User: The target is an Rrf2 family transcriptional regulator from unclassified Deltaproteobacteria.

Target sequence: MKLSSRCTYAIRAMFDIAFHGNEQPIAGREIAHREDIPQRFLEQILLQLRKAELVISRRGPAGGYLLAREADEITFFDIVDAIDGLIEMDDLPSADELDQGNEIASKQVTSLVWTDIAERIRTQMRSETLGDMVKRAEKLRVYREGAETLYYVI

Starting binder: SLSREELEDLYIYLFEEFERRHGGDKEATRRFRRYMNAFVDVFTGDFDADRLERILRAMRDFIENYR

Predicted structure:
């Protein structure tokens, strides 16, 4: 399973704002440059993230983008749903709908298995926050800096 | 074939046109996102101007014919 490039760019943009923001707006050009995202695609993506209320924008020369709420309150699901909407499970049957049908047993079982898998995926995506991603990145940075220091002293 | 810049310009224009005509329609948006994903994947991956033009024509046709 592979996320779309737009979705990947959105996740990277959100991470960039959270990791580098330090409560100040980050210009879209800085995000695009640092994350290697084509500028105009990033502008479209940021518009979608703003419409989903995941970022806010500030105008002016010191303007840019901020998270709309705390990084710990923004889930991986929120970001993917804002861009793709494919994780919304409106098209999957509910348990009640499966019980009402005169479907053959194999279709009912297959639908129940798929529904269970889809729900587990959504639950996992909702459990991972942007704040968790930032913490993982910080731990990696500290590890690499420590290893690099050892390299130069041996 | 259109240039990389012309392809990008038309893509952004079509997105804006979609938003004006159908932006409030959840089903239209769900379907239109598939075209947007395909375009950006090809544009930033194995670039192919002819394939991108076909995707853009599909996007325009969806905007004009949806409902």
């Amino acid at each position: 399973m592979k996320l779309s490039s737009r979705c990947t760019y959105a996740i990277r943009a959100m991470f960039d704002i959270a990791f580098h923001g330090n409560e100040q707006p980050i210009a879209g050009r800085e995000i695009a440059h640092r994350e290697d995202i084509p500028q105009r695609f990033l502008e479209q993506i940021l518009l979608q993230l703003r419409k989903a209320e995941l970022v806010i924008s500030r105008r002016g020369p010191a303007g840019g983008y901020l998270l709309a709420r705390e990084a710990d309150e923004i889930t991986f699901f929120d970001i993917v749903d804002a861009i793709d909407g494919l994780i919304e499970m409106d098209d999957l049957p509910s348990a009640d709908e499966l019980d009402q049908g005169n479907e053959i047993a194999s279709k009912q079982v297959t639908s129940l298995v798929w529904t269970d898998i889809a729900e587990r995926i959504r639950t996992q995506m909702r459990s991972e926050t942007l704040g968790d991603m930032v913490k993982r990145a910080e731990k990696l940075r500290v590890y690499r800096e420590g290893a690099e220091t050892l390299y130069y002293v041996i | 074939s259109l240039s990389r810049e012309e392809l990008e310009d038309l893509y952004i224009y079509l997105f804006e046109e979609f938003e004006r005509r159908h932006g409030g329609d959840k089903e239209a948006t769900r379907r239109f996102r598939r075209y947007m994903n395909a375009f950006v994947d090809v544009f930033t991956g194995d670039f192919d101007a002819d394939r991108l033009e076909r995707i853009l024509r599909a996007m325009r046709d969806f905007i004009e014919n949806y409902r």

Advisor: Every structure and binding outcome here is a prediction, with no measurement behind it.

User: On binder helix 2, Arg33 packs against target Asp84, and Asp41 hydrogen-bonds to target Ser5. Can Arg33Glu/Asp41Leu be regarded as beneficial for binding?

Advisor: No, it is predicted to be detrimental, and the design has no reliable placement. Glutamate may repel target Asp84, and leucine's side chain cannot hydrogen-bond, but either change could be responsible.

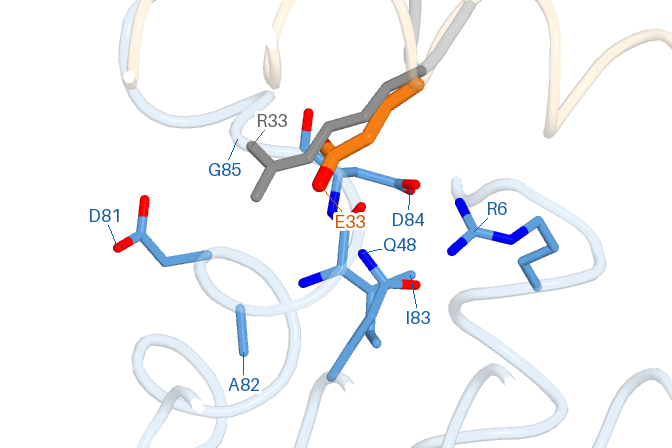
Arg33Glu near target Arg6 and Asp84, with the old side chain gray, the new one orange and target residues blue. These views use one predicted model apiece and draw its polar contacts as dashes; the text counts only contacts that most of the models share.

User: On binder helix 1, Ile12 touches target Arg40, and Phe15 touches target Gln44 and Leu47. If we swap in Ile12Val/Phe15Tyr, does the binder hold on any differently?

Advisor: Not really; predicted binding is as before. Val12 still reaches target Arg40, while Tyr15 keeps only target Gln44. Binder Val40 gains contact with target Tyr9. These conservative changes seem tolerated together, but the parent sequence stays.

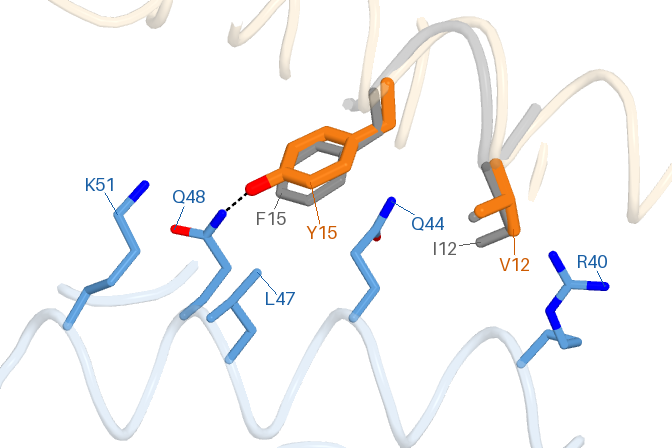
Ile12Val/Phe15Tyr beside target Arg40, Gln44 and Leu47.

User: Binder Asn37, on helix 2, touches target Ser4 and hydrogen-bonds to target Arg6 and Asp84. Pairing it with Phe15, does Phe15His/Asn37Glu retain, exceed or fall short of the parent's binding?

Advisor: It is predicted to fall short, with no dependable bound structure. Glutamate would bring negative charge near target Asp84, and histidine is more polar than phenylalanine. Their effects cannot be separated.

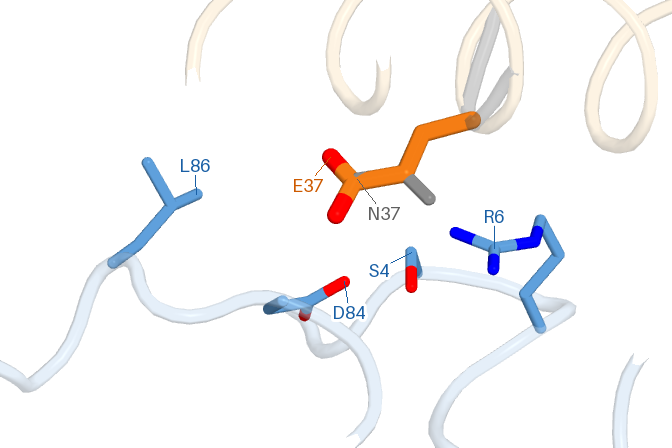
Asn37Glu overlaid on the parent's pose, near target Ser4, Arg6 and Asp84.

User: Binder Val40, on helix 2, rests against target Arg6 and Phe41. In what direction, if any, would Val40Ala move binding?

Advisor: Downward, in the prediction, and the binder's position becomes uncertain. Removing two methyl groups probably leaves a gap against the target's aromatic ring.

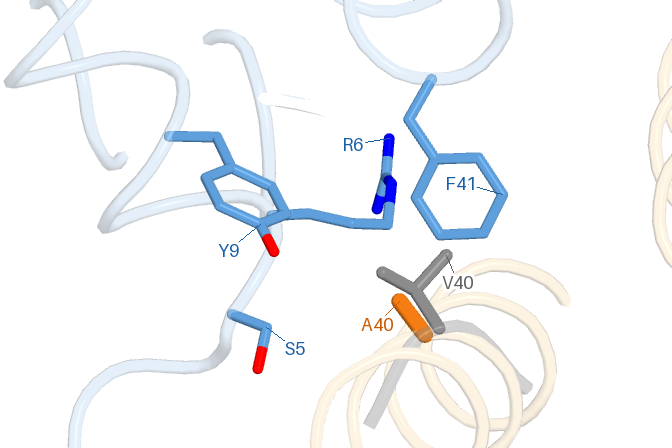
Val40Ala beside target Arg6, Tyr9 and Phe41.

User: One turn along, binder Thr44 contacts target Tyr9 and Phe41. Is Thr44Tyr favourable or unfavourable for binding?

Advisor: Unfavourable, as modelled, with no convincing arrangement of the complex. A spot that accommodates threonine beside two target rings may lack room for a third.

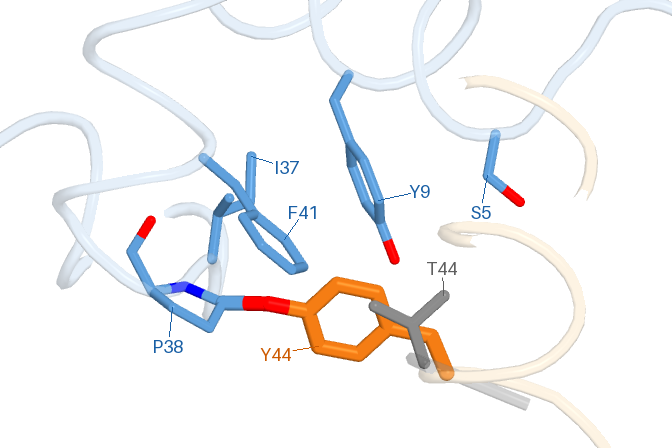
Thr44Tyr near target Tyr9 and Phe41.

User: Return to binder Asn37, which bridges target Arg6 and Asp84. Is binding preserved in Asn37Gln?

Advisor: No, predicted binding is reduced, and no trustworthy pose emerges. Glutamine keeps the amide but adds a methylene, suggesting that these hydrogen bonds depend on side-chain length.

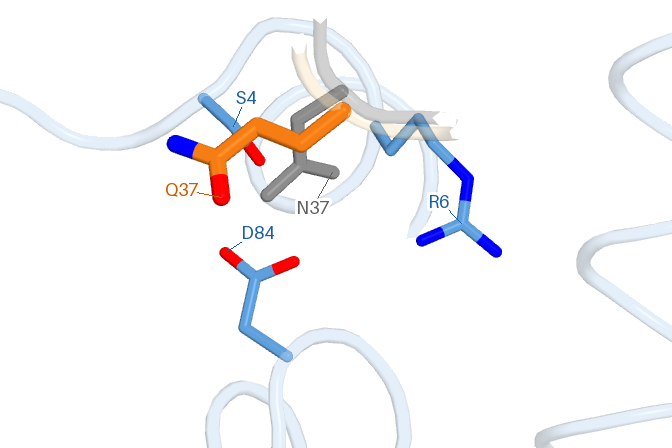
Asn37Gln beside target Ser4, Arg6 and Asp84.

User: Binder Phe39, on helix 2, only grazes target Phe41. Can Phe39Arg be considered beneficial?

Advisor: No, it is computed to be detrimental, and the docking is unreliable. So faint a contact hardly explains that. Perhaps the ring supports the binder's own fold, where a charge would be disruptive.

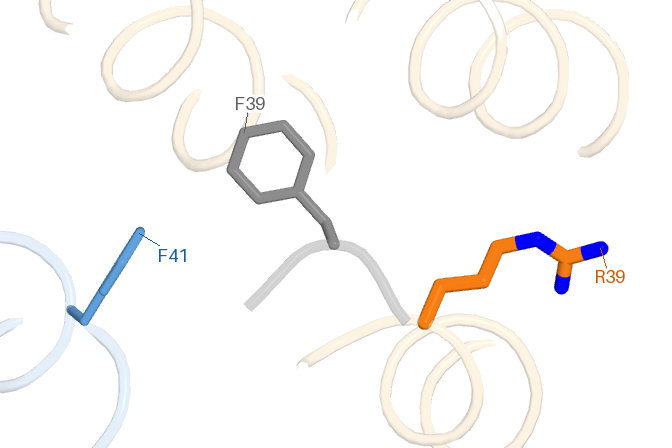
Phe39Arg overlaid on the parent's pose, near target Phe41.

User: Binder Arg33 lies against target Asp84. If we swap in Arg33Ala, does the hold change?

Advisor: Yes, it is predicted to hold on far better, and this design becomes the parent sequence. Ala33 still touches target Asp84. Binder Arg30 now meets target Gly85, and binder Arg34 forms a salt bridge with target Asp90. A small side chain plausibly lets helix 2 settle against this loop, even though arginine's charge looks complementary.

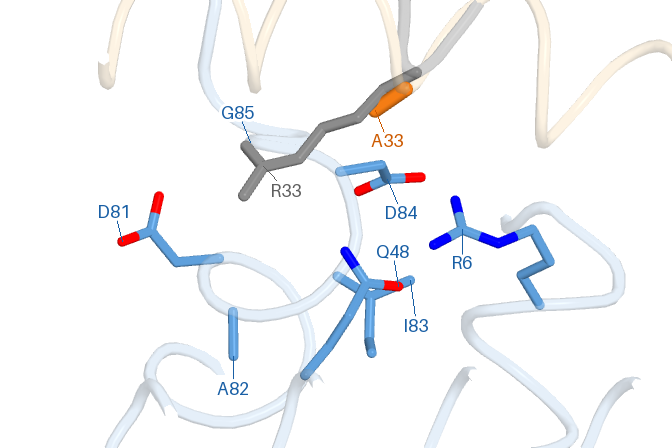
Arg33Ala near target Ile83, Asp84 and Gly85.

User: Binder Phe15 now contacts target Gln44, Leu47 and Gln48, while binder Asp41 hydrogen-bonds to target Ser5. Does Phe15Asn/Asp41Asn retain, exceed or fall short of the parent's binding?

Advisor: It falls short in the prediction. Asn41 keeps the bonds to target Ser5, but Asn15 offers only a hydrogen bond to target Gln44, which binder Tyr11 no longer contacts. New contacts from binder Ile12 and Gly23 do not compensate. Lost nonpolar packing at position 15 is a likely cause, though the missing charge at 41 could matter too.

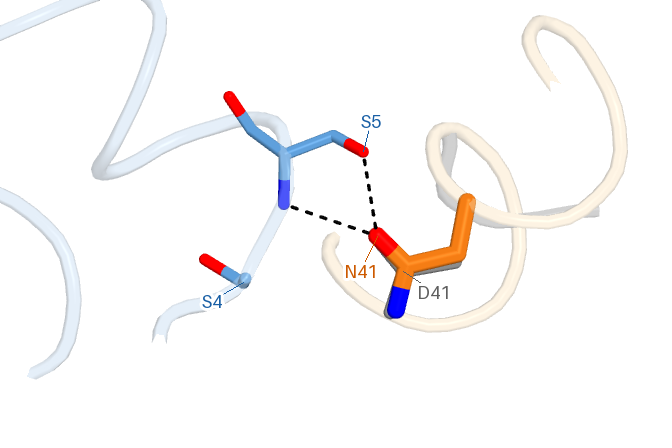
Asp41Asn beside target Ser4 and Ser5.

User: Binder Gly23, in a loop, just brushes target Lys51. Changing it along with that same Phe15, which way would Phe15Leu/Gly23Glu move binding?

Advisor: Neither way; predicted binding stays put, as does the parent sequence. Leu15 touches only target Gln44, and Glu23 finds no lasting partner. Binder Tyr11 and Arg30 lose contacts while binder Ile12 and Thr44 gain some, so the shifts may balance.

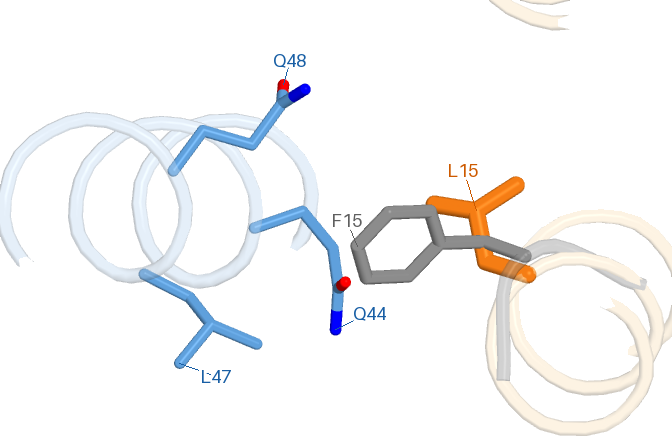
Phe15Leu beside target Gln44, Leu47 and Gln48.

User: Binder Thr29, on helix 2, has no steady contact, whereas Phe15 leans on three target residues. Is Phe15Trp/Thr29Tyr favourable or unfavourable?

Advisor: Favourable, by prediction, and both changes enter the parent sequence. Trp15 packs against target Gln44 and Leu47. Tyr29 touches target Gln48 and Ile83, and hydrogen-bonds to target Arg6 and the Ile83 backbone. Binder Arg30 and Asn37 each lose a contact. Tyrosine's reach and hydroxyl may explain the gain, but this design alone cannot assign credit.

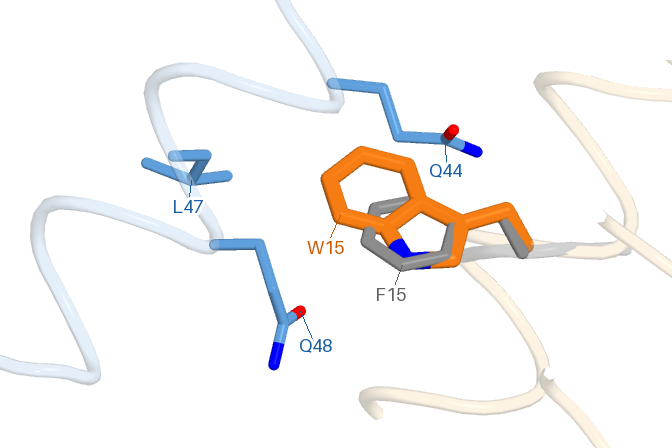
Phe15Trp beside target Gln44, Leu47 and Gln48.

User: Binder Tyr11, on helix 1, packs against target Phe41 and Gln44 and hydrogen-bonds to the latter. Is binding preserved in Tyr11Gln?

Advisor: No, predicted binding is greatly reduced. Gln11 keeps a hydrogen bond to target Gln44 but loses both packing contacts, so the ring appears to be what matters.

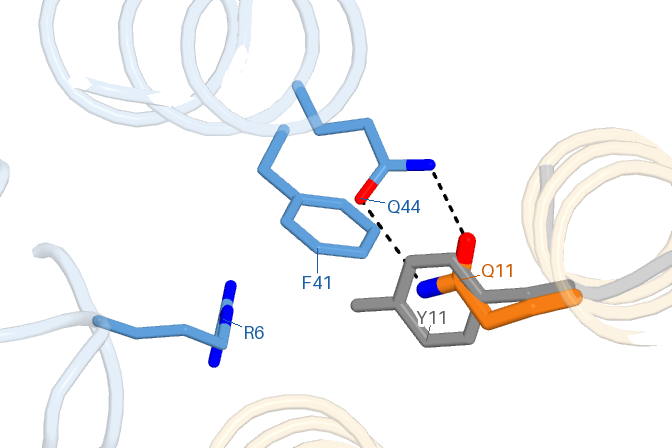
Tyr11Gln near target Arg6, Phe41 and Gln44.

User: Binder Asn37 now touches target Ser4 and hydrogen-bonds to target Arg6 and the Asp84 backbone. Can Asn37Leu be regarded as beneficial?

Advisor: No, it is predicted to be severely detrimental, leaving no credible bound pose. Leucine is similar in size but cannot make those bonds. Together with the glutamine result, this suggests the site needs both polarity and the right length.

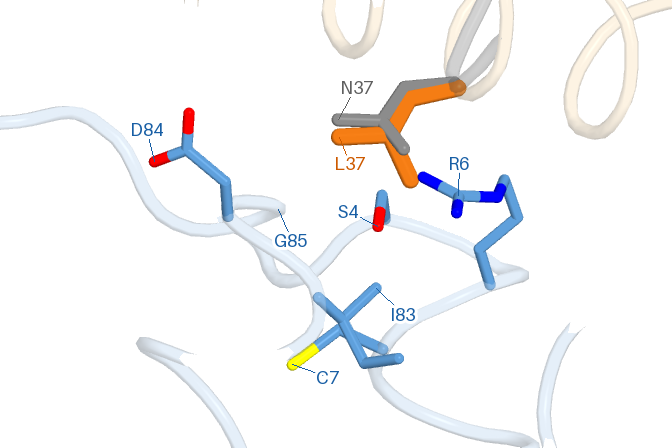
Asn37Leu overlaid on the parent's pose, near target Ser4, Arg6 and Asp84.

User: Binder Ile12 touches only target Arg40. If we swap in Ile12Phe, does the binder hold on differently?

Advisor: Yes, it holds on better in the prediction, and Phe12 joins the parent sequence. The ring spans target Arg40, Phe41 and Gln44. That broader packing probably outweighs binder Thr44 losing contact with target Phe41.

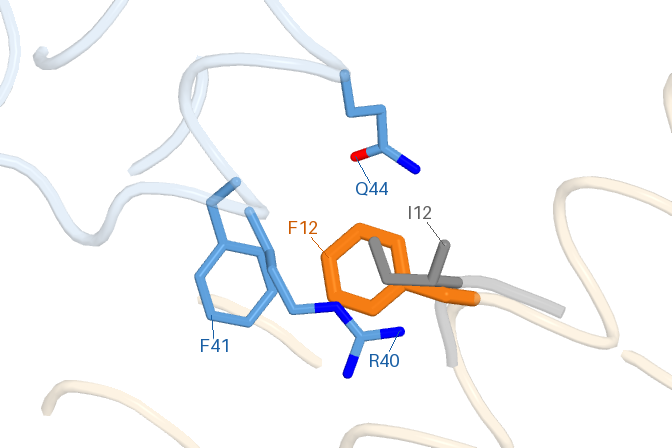
Ile12Phe beside target Arg40, Phe41 and Gln44.

User: Binder His22, on helix 1, makes no consistent target contact. Does His22Tyr retain, exceed or fall short of the parent's binding?

Advisor: It is expected to retain it. Tyr22 does not engage the target either, which likely explains the lack of effect. The parent sequence keeps histidine.

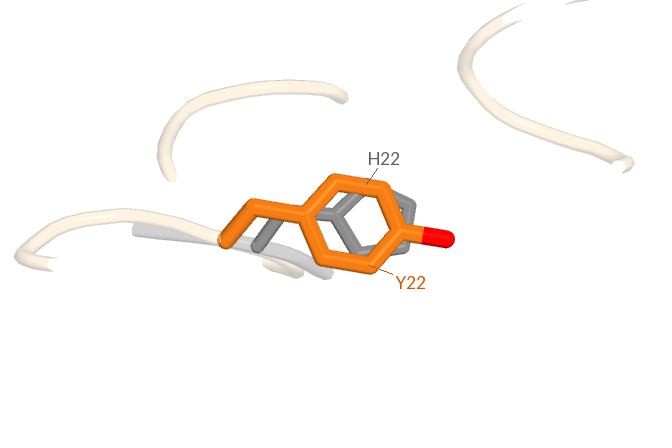
His22Tyr, with no target residue close enough to draw.

User: Binder Trp15 sits against target Gln44 and Leu47. In what direction would Trp15Phe move binding?

Advisor: Predicted binding stays about level, and the parent sequence keeps tryptophan. Phe15 touches the same two residues, although binder Arg34 loses its salt bridge to target Asp90. Either ring seems adequate, which points to Tyr29 as the source of the earlier paired gain.

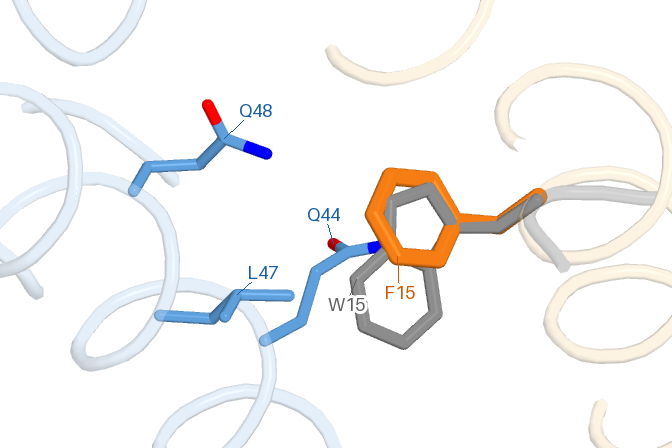
Trp15Phe beside target Gln44, Leu47 and Gln48.

User: Binder Glu8, on helix 1, packs against target Arg40 and forms a salt bridge with it. Is Glu8Tyr favourable or unfavourable?

Advisor: Unfavourable, as computed, so Glu8 stays. Tyr8 packs against target Arg40 and Phe41 but cannot form the salt bridge, and the link from binder Arg34 to target Asp90 also disappears. Charge pairing seems more valuable here than extra packing.

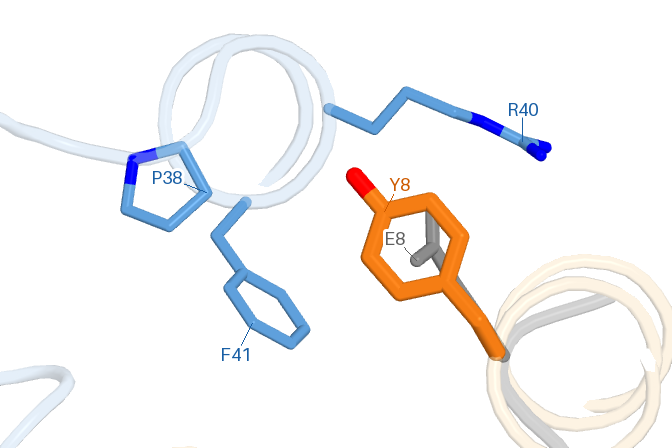
Glu8Tyr near target Pro38, Arg40 and Phe41.

User: Which design is best overall, and what does this target want?

Advisor: The best carries Ile12Phe/Phe15Trp/Thr29Tyr/Arg33Ala. It is predicted to bind far better than the starting binder, with a confidently modelled interface.

Final binder: SLSREELEDLYFYLWEEFERRHGGDKEAYRRFARYMNAFVDVFTGDFDADRLERILRAMRDFIENYR

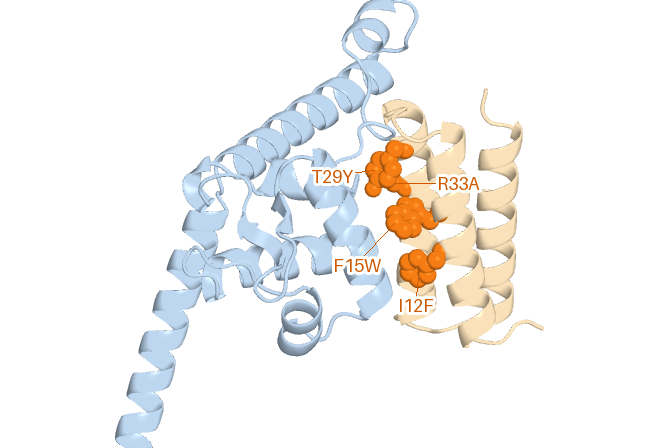
The final complex, with the target pale blue, the binder pale orange and the changed side chains as orange spheres.

On binder helix 1, the predictions favor rings at 11 and 12 against target Phe41 and Gln44, and glutamate at 8 opposite target Arg40. Position 15 accepts phenylalanine or tryptophan against target Leu47. Binder Asp9 and Glu19 make salt bridges to target Arg40 and Lys51, though neither is tested.

On binder helix 2, they favor tyrosine at 29 reaching target Arg6 and Ile83, alanine at 33 beside target Asp84, asparagine at 37 bonding to target Arg6, and valine at 40 against target Phe41. Binder Asp41 bonds to target Ser5, but is never changed alone.

The predictions argue against lengthening Asn37 or making it nonpolar, shrinking Val40, putting a bulky ring at 44 or arginine at 39, and giving up the binder's ring at 11 or its charge at 8.